Mutating an antibody against a Chloroflexota RNA methylase domain

The starting design is an antibody Fv, with a heavy chain (HC) and a light chain (LC), that sits against a helical face of its target, a ribosomal RNA adenine methylase transferase N-terminal domain-containing protein from Chloroflexota.

Target: MSLLALSIQVYGKPEIAANIPAEAFYPPPKVDSAVIRINLYPQPRIPAPFLDDFFRLAKAGFSQKRKTLRNALAGGLRISTTESENLLRTAGIDPRRRAETLNLDEWGKLVKAKP

Starting design: VH: QVQLVQSGAEVKKPGSSVKVSCKASGYSFKHYPFHWVRQAPGQGLEWIGYIWPVLDVSEYNQKFKDKATITADESTNTAYMELSSLRSEDTAVYYCARLEGLRLYWGQGTLVTVSS VL: DIQMTQSPSTLSASVGDRVTITCSASSSVSNLHWYQQKPGKAPKLLIYTASNLASGVPARFSGSGSGTEFTLTISSLQPDDFATYYCHQLSLLRHTFGQGTKVEVK

Backbone model:
């Protein structure tokens, strides 16, 4: 899951209209390979007071391809790997996972674990 | 609610460029995509593209990808669209818009006139 | 990208007439909206998600349809309703508008 796909899910629920799920791509592909509809929410799934923290965390996690969340968050947030690991474990997230493997609910837990 | 205030009308010569601004107030500017739509005289609405300021991601209608450049300045809550290599066919009203829930919030429009 | 085709392109009508405008999509859409636009003004939302009347819009406006075929209806045309109408869809932050239907006085 890309940062764009994750960010869109804050504002709408994806529903598959075809057999091939399309991810919101960054940058977008030349050809749409599947049909996905977004059913817009009245309010974002990340509460407004947490949107700054959510986007800061998500951008940090996706900022370095092929890095674990522990290392990507440490780099992107400019904190120690120990602090990054503590944040992830407080949220119940294995620090060795990559940003692309987390769903929106898991990112929500990470936002709430932030001091 | 959100209010979008666009820059004033512009008259430009063919071959020049123009940069239209769209200032947002009363909400979280950077967390939402800002869209640009044009309307040539007597014609319909055409979607140009968007920017999502917090992500610094832009996407374009294929028709406009070599014509328009969309940017944002989070410090001033302002989105911009620059049109290059202007031709008379680029004469149009250009709207910025933001989708909130199920409604588009539109700016007042900016008339760009391209004539010799 | 999804293509939106409106019919008719122009419609001549009198006050009191029932007006029907159709919109056809190249593939199924769920975020189908109808806008009214008068000269020199930004579009105004009339109907959202095919059939829901926007706040402050007179009850003579209604929308119907699903999938690929949608209809905007004005039950009894009023002088304020002479305008151009657009159908609109949103898919993954990409917008498509129909070409518009101008409703003009007969």
């Amino acid at each position: 899951m890309s940062l764009l796909a994750l960010s869109i899910q804050v504002y709408g629920k994806p529903e598959i209209a075809a057999n091939i799920p399309a991810e919101a791509f960054y940058p977008p592909p030349k050809v749409d390979s599947a049909v996905i509809r977004i059913n817009l929410y009245p309010q974002p799934r990340i509460p407004a007071p947490f949107l700054d923290d959510f986007f800061r965390l998500a951008k940090a996690g996706f900022s370095q391809k092929r890095k674990t969340l522990r290392n990507a968050l440490a780099g992107g947030l400019r904190i120690s790997t120990t602090e990054s690991e503590n944040l992830l474990r407080t949220a119940g997230i294995d620090p060795r996972r990559r940003a692309e493997t987390l769903n929106l609910d898991e990112w929500g837990k990470l936002v709430k674990a932030k001091p | 609610q959100v209010q979008l205030v666009q820059s004033g009308a512009e008259v430009k010569k063919p071959g020049s460029s123009v940069k239209v601004s769209c200032k947002a107030s009363g909400y979280s500017f950077k967390h939402y995509p800002f869209h640009w739509v044009r309307q040539a005289p007597g014609q319909g609405l055409e979607w140009i593209g968007y920017i999502w300021p917090v992500l610094d991601v832009s996407e374009y209608n294929q028709k406009f990808k070599d014509k328009a450049t969309i940017t944002a300045d989070e410090s001033t809550n302002t989105a911009y669209m620059e049109l290059s290599s202007l031709r008379s066919e680029d004469t149009a009203v250009y709207y910025c818009a933001r989708l909130e829930g199920l409604r588009l919030y539109w700016g007042q429009g900016t008339l760009v006139t391209v004539s010799s | 990208d999804i293509q939106m085709t409106q019919s008719p392109s122009t419609l001549s009508a009198s006050v009191g007439d029932r007006v029907t405008i159709t919109c056809s999509a190249s593939s199924s859409v769920s975020n189908l909206h109808w806008y009214q636009q008068k000269p020199g003004k930004a579009p105004k939302l009339l109907i959202y998600t095919a059939s829901n009347l926007a706040s402050g819009v007179p009850a003579r406006f209604s929308g119907s349809g699903s999938g690929t075929e949608f209809t905007l209806t004005i039950s009894s045309l009023q002088p304020d309703d002479f305008a151009t109408y657009y159908c609109h869809q949103l898919s993954l932050l990409r917008h498509t508008f129909g070409q518009g239907t101008k409703v003009e006085v007969k």

Numbering is sequential along each chain, and residues without HC or LC belong to the target. All structures and binding changes here come from computer prediction, not measurement.

In CDR-H1, HC K30 forms a salt bridge with D52, and HC Y32 rests on Y11. HC H31 lies against L51 and F55, hydrogen-bonding to D52 and, through backbone, to Y11. In CDR-H2, HC W52 covers L4, S7, I8 and Y11, while HC V54 and HC L55 meet F55 and K59, the latter also reaching L3. LC L93 touches L4 and I8. Each trial mutates the incumbent, the best design so far.

Trial 1. HC G101 in CDR-H3 grazes L40, and LC S30 in CDR-L1 has no steady contact. Could HC G101→D with LC S30→N cost the binder some grip?

Result: Yes, the predicted grip loosens greatly. No reliable pose emerges, and neither mutation can be singled out.

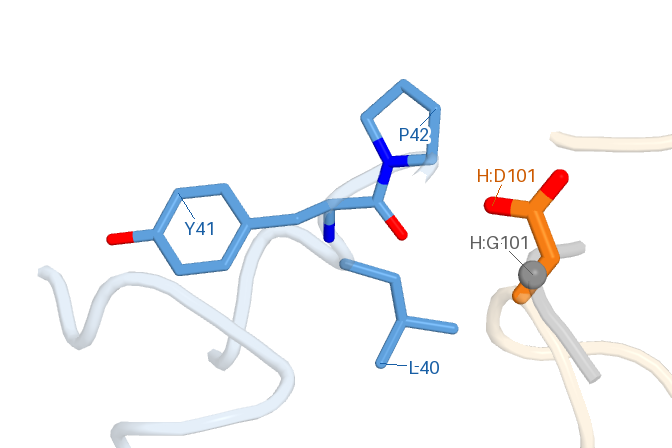
HC G101→D on the earlier pose near L40, Y41 and P42, with the old side chain gray, the new one orange and target residues blue. These views use one predicted model apiece and draw its polar contacts as dashes; the text counts only contacts that most of the models share.

Trial 2. HC W52 spans L4 to Y11, and HC V54 touches F55 and makes a backbone hydrogen bond to K59. True or false: HC W52→V with HC V54→L changes binding very little.

Result: False; predicted binding deteriorates sharply, leaving no trustworthy pose. Valine probably cannot replace tryptophan's broad surface, but either mutation could be responsible.

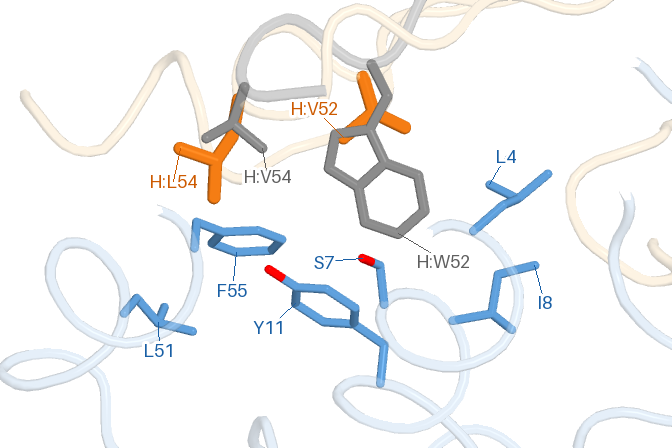
HC W52→V and HC V54→L on the earlier pose, with L4, S7, I8, Y11, L51 and F55.

Trial 3. LC S91 in CDR-L3 makes no lasting target contact. Is LC S91→A likely to harm binding?

Result: No, it is predicted to be neutral, and the incumbent stays. Alanine makes no lasting contact either, though the pose shifts and HC L102 meets Y41. The hydroxyl seems dispensable.

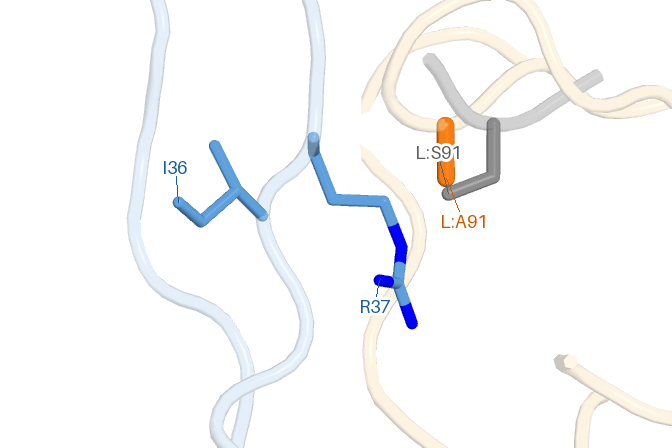
LC S91→A near I36 and R37.

Trial 4. HC H31 engages Y11, L51, D52 and F55, while HC Y50 in CDR-H2 only brushes L4. Does a variant with HC H31→Y and HC Y50→F outperform the incumbent?

Result: No, it is predicted to underperform. HC Y31 keeps histidine's contacts and also presses against D52, HC F50 leaves L4, and the pose shifts. The bulkier ring or the missing hydroxyl may be responsible, but the contacts do not settle it.

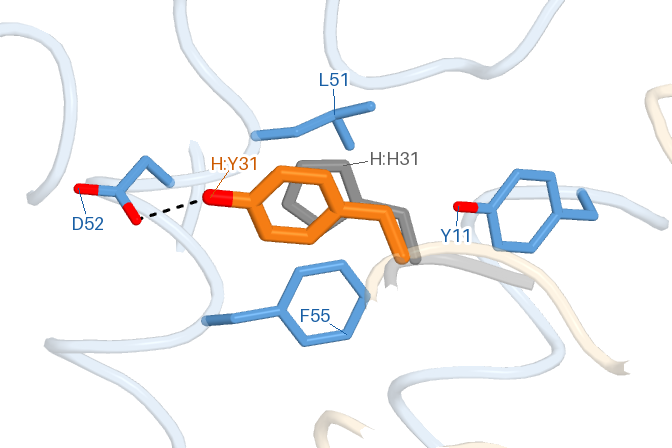
HC H31→Y among Y11, L51, D52 and F55.

Trial 5. HC F34 in CDR-H1 has no steady target contact. Good or bad for binding: HC F34→Y?

Result: Bad, by the prediction, and the pose becomes uncertain. Target contacts offer no explanation; perhaps the added hydroxyl disturbs the packing beneath the loop.

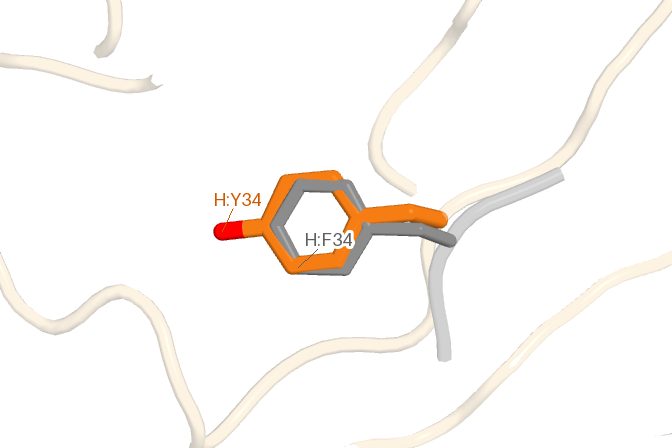
HC F34→Y on the earlier pose, with no target residue close enough to draw.

Trial 6. HC D56 in CDR-H2 holds no regular contact, while LC L93 lies against L4 and I8. Could HC D56→E with LC L93→H weaken the binder's hold?

Result: Yes, the modelled hold is far weaker, with no dependable pose. Polar histidine plausibly suits that greasy patch poorly, although glutamate may contribute.

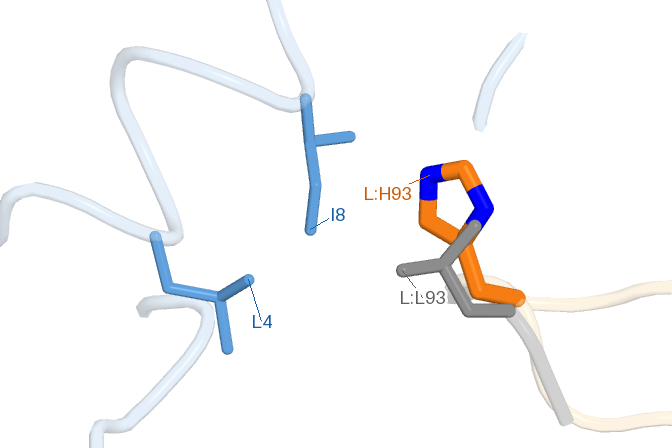
LC L93→H on the earlier pose beside L4 and I8.

Trial 7. HC G101 skims L40, and LC L90 in CDR-L3 has no steady contact. True or false: HC G101→D with LC L90→N makes little difference to binding.

Result: False; predicted binding improves, and both mutations enter the new incumbent. HC D101 has no steady contact, and LC N90 just reaches I38 and L40. The pose shifts, bringing HC E100 onto L40, HC L102 onto P42 and LC N31 onto N39. The gain probably reflects this reseating along the target's strand and loop. Neither mutation is isolated, though aspartate's presence in trial 1 too suggests that its companion matters.

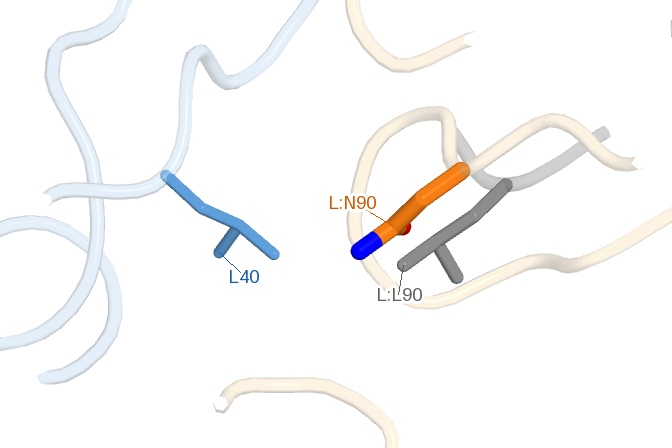
LC L90→N near L40.

Trial 8. HC L102 in CDR-H3 nestles against L40 and P42. Is HC L102→M likely to be harmful?

Result: No, computed binding is about the same, so leucine stays. Methionine touches the same residues, suggesting that either nonpolar side chain serves.

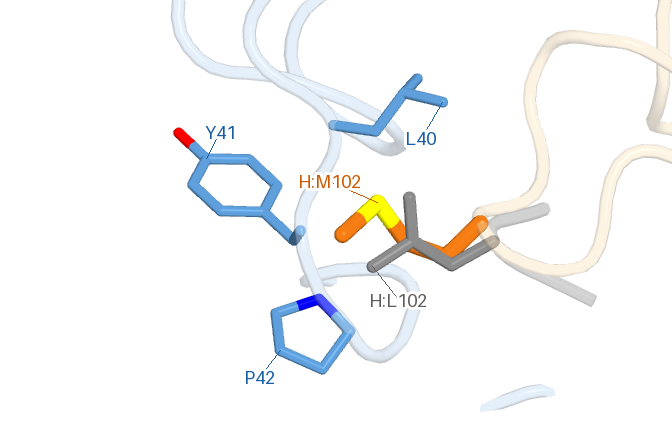
HC L102→M with L40, Y41 and P42.

Trial 9. HC V54 sits against F55, with a backbone hydrogen bond to K59. Does the HC V54→L variant bind better than the incumbent?

Result: No, it is predicted to bind far worse, and no convincing pose remains. The site may be too tight for leucine, or the loop may need valine's branching near the backbone. This mutation alone could account for trial 2, leaving the cost of HC W52→V unknown.

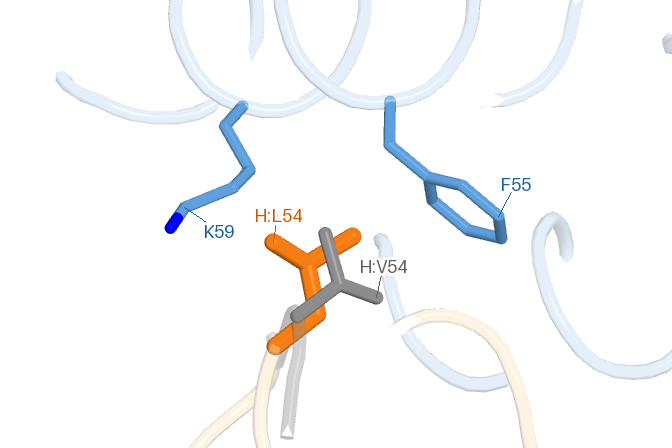
HC V54→L beside F55 and K59.

Trial 10. HC E100 in CDR-H3 leans on L40, and LC L92 in CDR-L3 on I36 and I38. Good or bad for binding: HC E100→Q with LC L92→I?

Result: Bad, according to the prediction. HC Q100 leaves L40, and LC I92 moves to R37. In the shifted pose, HC L55 reaches S7 and HC D101 hydrogen-bonds to Q43, but HC Y32 loses Y11 and HC W52 loses L4 and S7. The lost aromatic packing probably outweighs the gains, whichever mutation causes it.

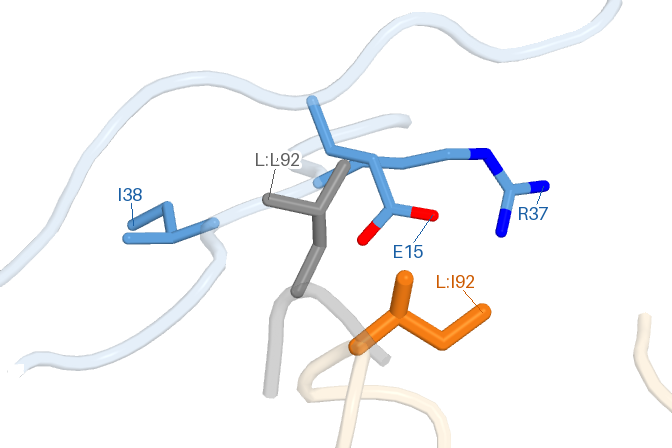
LC L92→I with E15, R37 and I38, the old binder laid onto the new pose.

Trial 11. HC L99 in CDR-H3 lightly touches L40. Could HC L99→K loosen the grip?

Result: No, the predicted grip stays about as before, and the incumbent remains. The pose is different, however: lysine hydrogen-bonds to the backbone of K114 and rests on P115, at the target's C-terminus. This says little about whether lysine suits the original site.

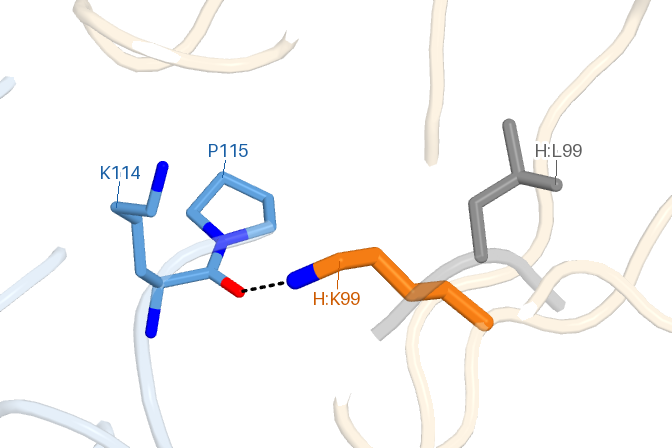
HC L99→K with K114 and P115, the old binder laid onto the new pose.

Trial 12. HC Y27 in CDR-H1 grazes A48, as HC L99 does L40. True or false: HC Y27→W with HC L99→Y leaves binding nearly unchanged.

Result: False; predicted binding falls steeply, and no pose is credible. Both side chains grow, so crowding at either position is plausible.

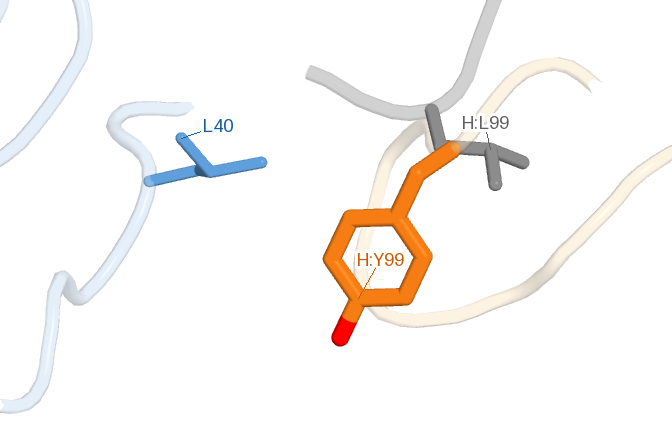
HC L99→Y near L40.

Trial 13. HC Y27 has only its faint contact with A48. Is HC Y27→L likely to hurt binding?

Result: No, it is predicted to help, and it joins the incumbent. Leucine makes no steady target contact. Elsewhere, HC L99 settles onto L40 and LC L92 onto I8 and Y11, while HC E100 leaves L40 and LC N31 loses N39 and its hydrogen bond to the L40 backbone. The benefit seems indirect, perhaps because a smaller residue lets the loops seat their leucines on nonpolar surface.

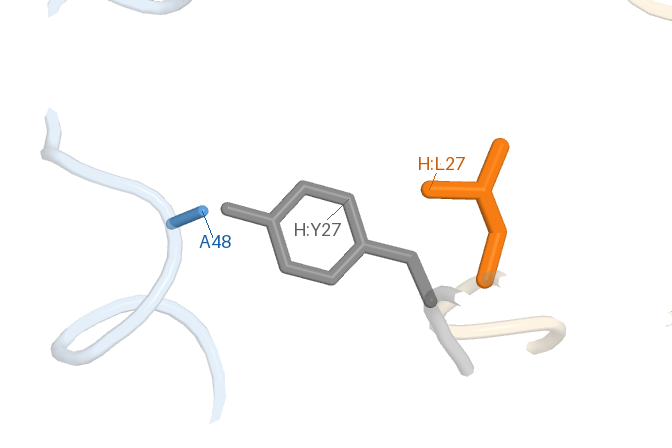
HC Y27→L near A48.

Trial 14. LC N90 brushes I38 and L40, and LC L93 lies on I8. Does LC N90→R with LC L93→A beat the incumbent?

Result: No, it falls far short in predicted binding. Arginine only skims I8 and L40, and alanine loses I8. The pose shifts, undoing the packing of HC H31 on D52 and HC L99 on L40, and the hydrogen bond from LC S30 to N39. As in trial 6, losing LC L93 is a plausible cause, but bulky arginine could be too.

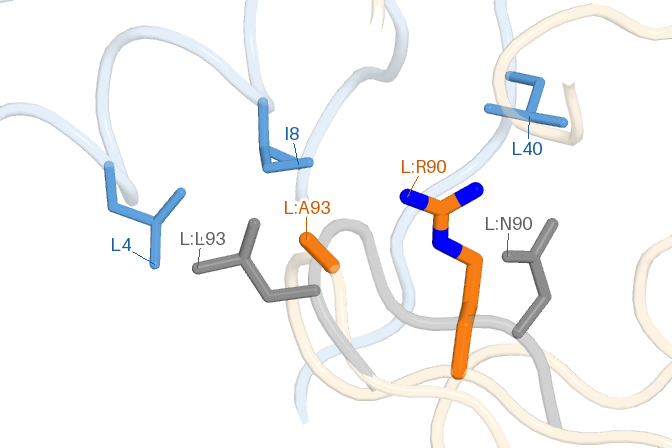
LC N90→R and LC L93→A with L4, I8 and L40, the old binder laid onto the new pose.

Trial 15. LC N90 sits at the fringe of I38 and L40. Good or bad for binding: LC N90→D?

Result: Neither, in the prediction, so asparagine stays. Aspartate keeps the same light contacts, suggesting that a short polar side chain fits with or without negative charge.

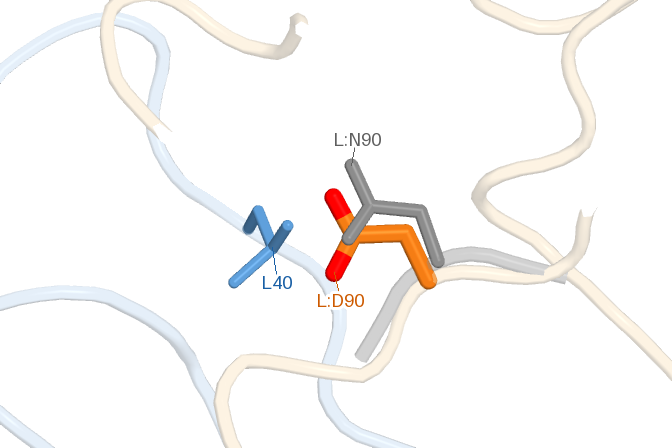
LC N90→D near L40.

Trial 16. HC Y32 rests on Y11, and HC D101 now hydrogen-bonds to Q43. Could HC Y32→E with HC D101→N cost some grip?

Result: Yes, the predicted grip loosens. Glutamate still touches Y11, but asparagine merely grazes P42 and Q43, while HC L55 gains L4 and S7. Losing the aromatic ring, the hydrogen bond or both may explain the decline.

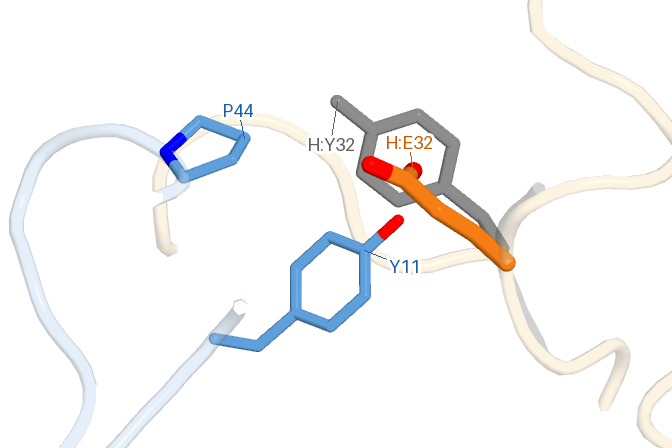
HC Y32→E with Y11 and P44.

The best design is that of trial 13, carrying HC Y27→L, HC G101→D and LC L90→N. Its predicted binding is far better than the start's, and its interface is modelled with confidence.

Final design: VH: QVQLVQSGAEVKKPGSSVKVSCKASGLSFKHYPFHWVRQAPGQGLEWIGYIWPVLDVSEYNQKFKDKATITADESTNTAYMELSSLRSEDTAVYYCARLEDLRLYWGQGTLVTVSS VL: DIQMTQSPSTLSASVGDRVTITCSASSSVSNLHWYQQKPGKAPKLLIYTASNLASGVPARFSGSGSGTEFTLTISSLQPDDFATYYCHQNSLLRHTFGQGTKVEVK

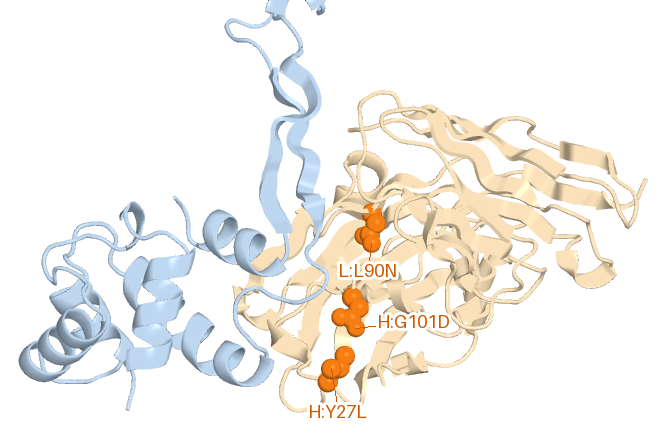
The final complex, with the target pale blue, the binder pale orange and side chains that differ from the start as orange spheres.

The predictions favor a binder that covers the target's helices with aromatic and aliphatic side chains: HC W52 and HC Y32 at Y11, LC L92 and LC L93 at I8, and compact HC V54 with HC L55 at F55. HC K30 and HC H31 supply polar partners for D52. Several of these preferences rest on contacts or paired mutations alone.

Around L40 to P42, they favor nonpolar packing from HC L99 and from leucine or methionine at HC 102. The polar rim takes hydrogen bonds, from HC D101 to Q43 and from LC S28, LC S30 and LC N31 to R37, N39 and the I38 backbone. Away from the main contacts, leucine is preferred over tyrosine at HC 27, and asparagine or aspartate suits LC 90.

The clearest mutations to avoid are HC V54→L and HC F34→Y, each unfavorable alone. Replacing LC L93 or enlarging HC 27 and HC 99 together also looks risky.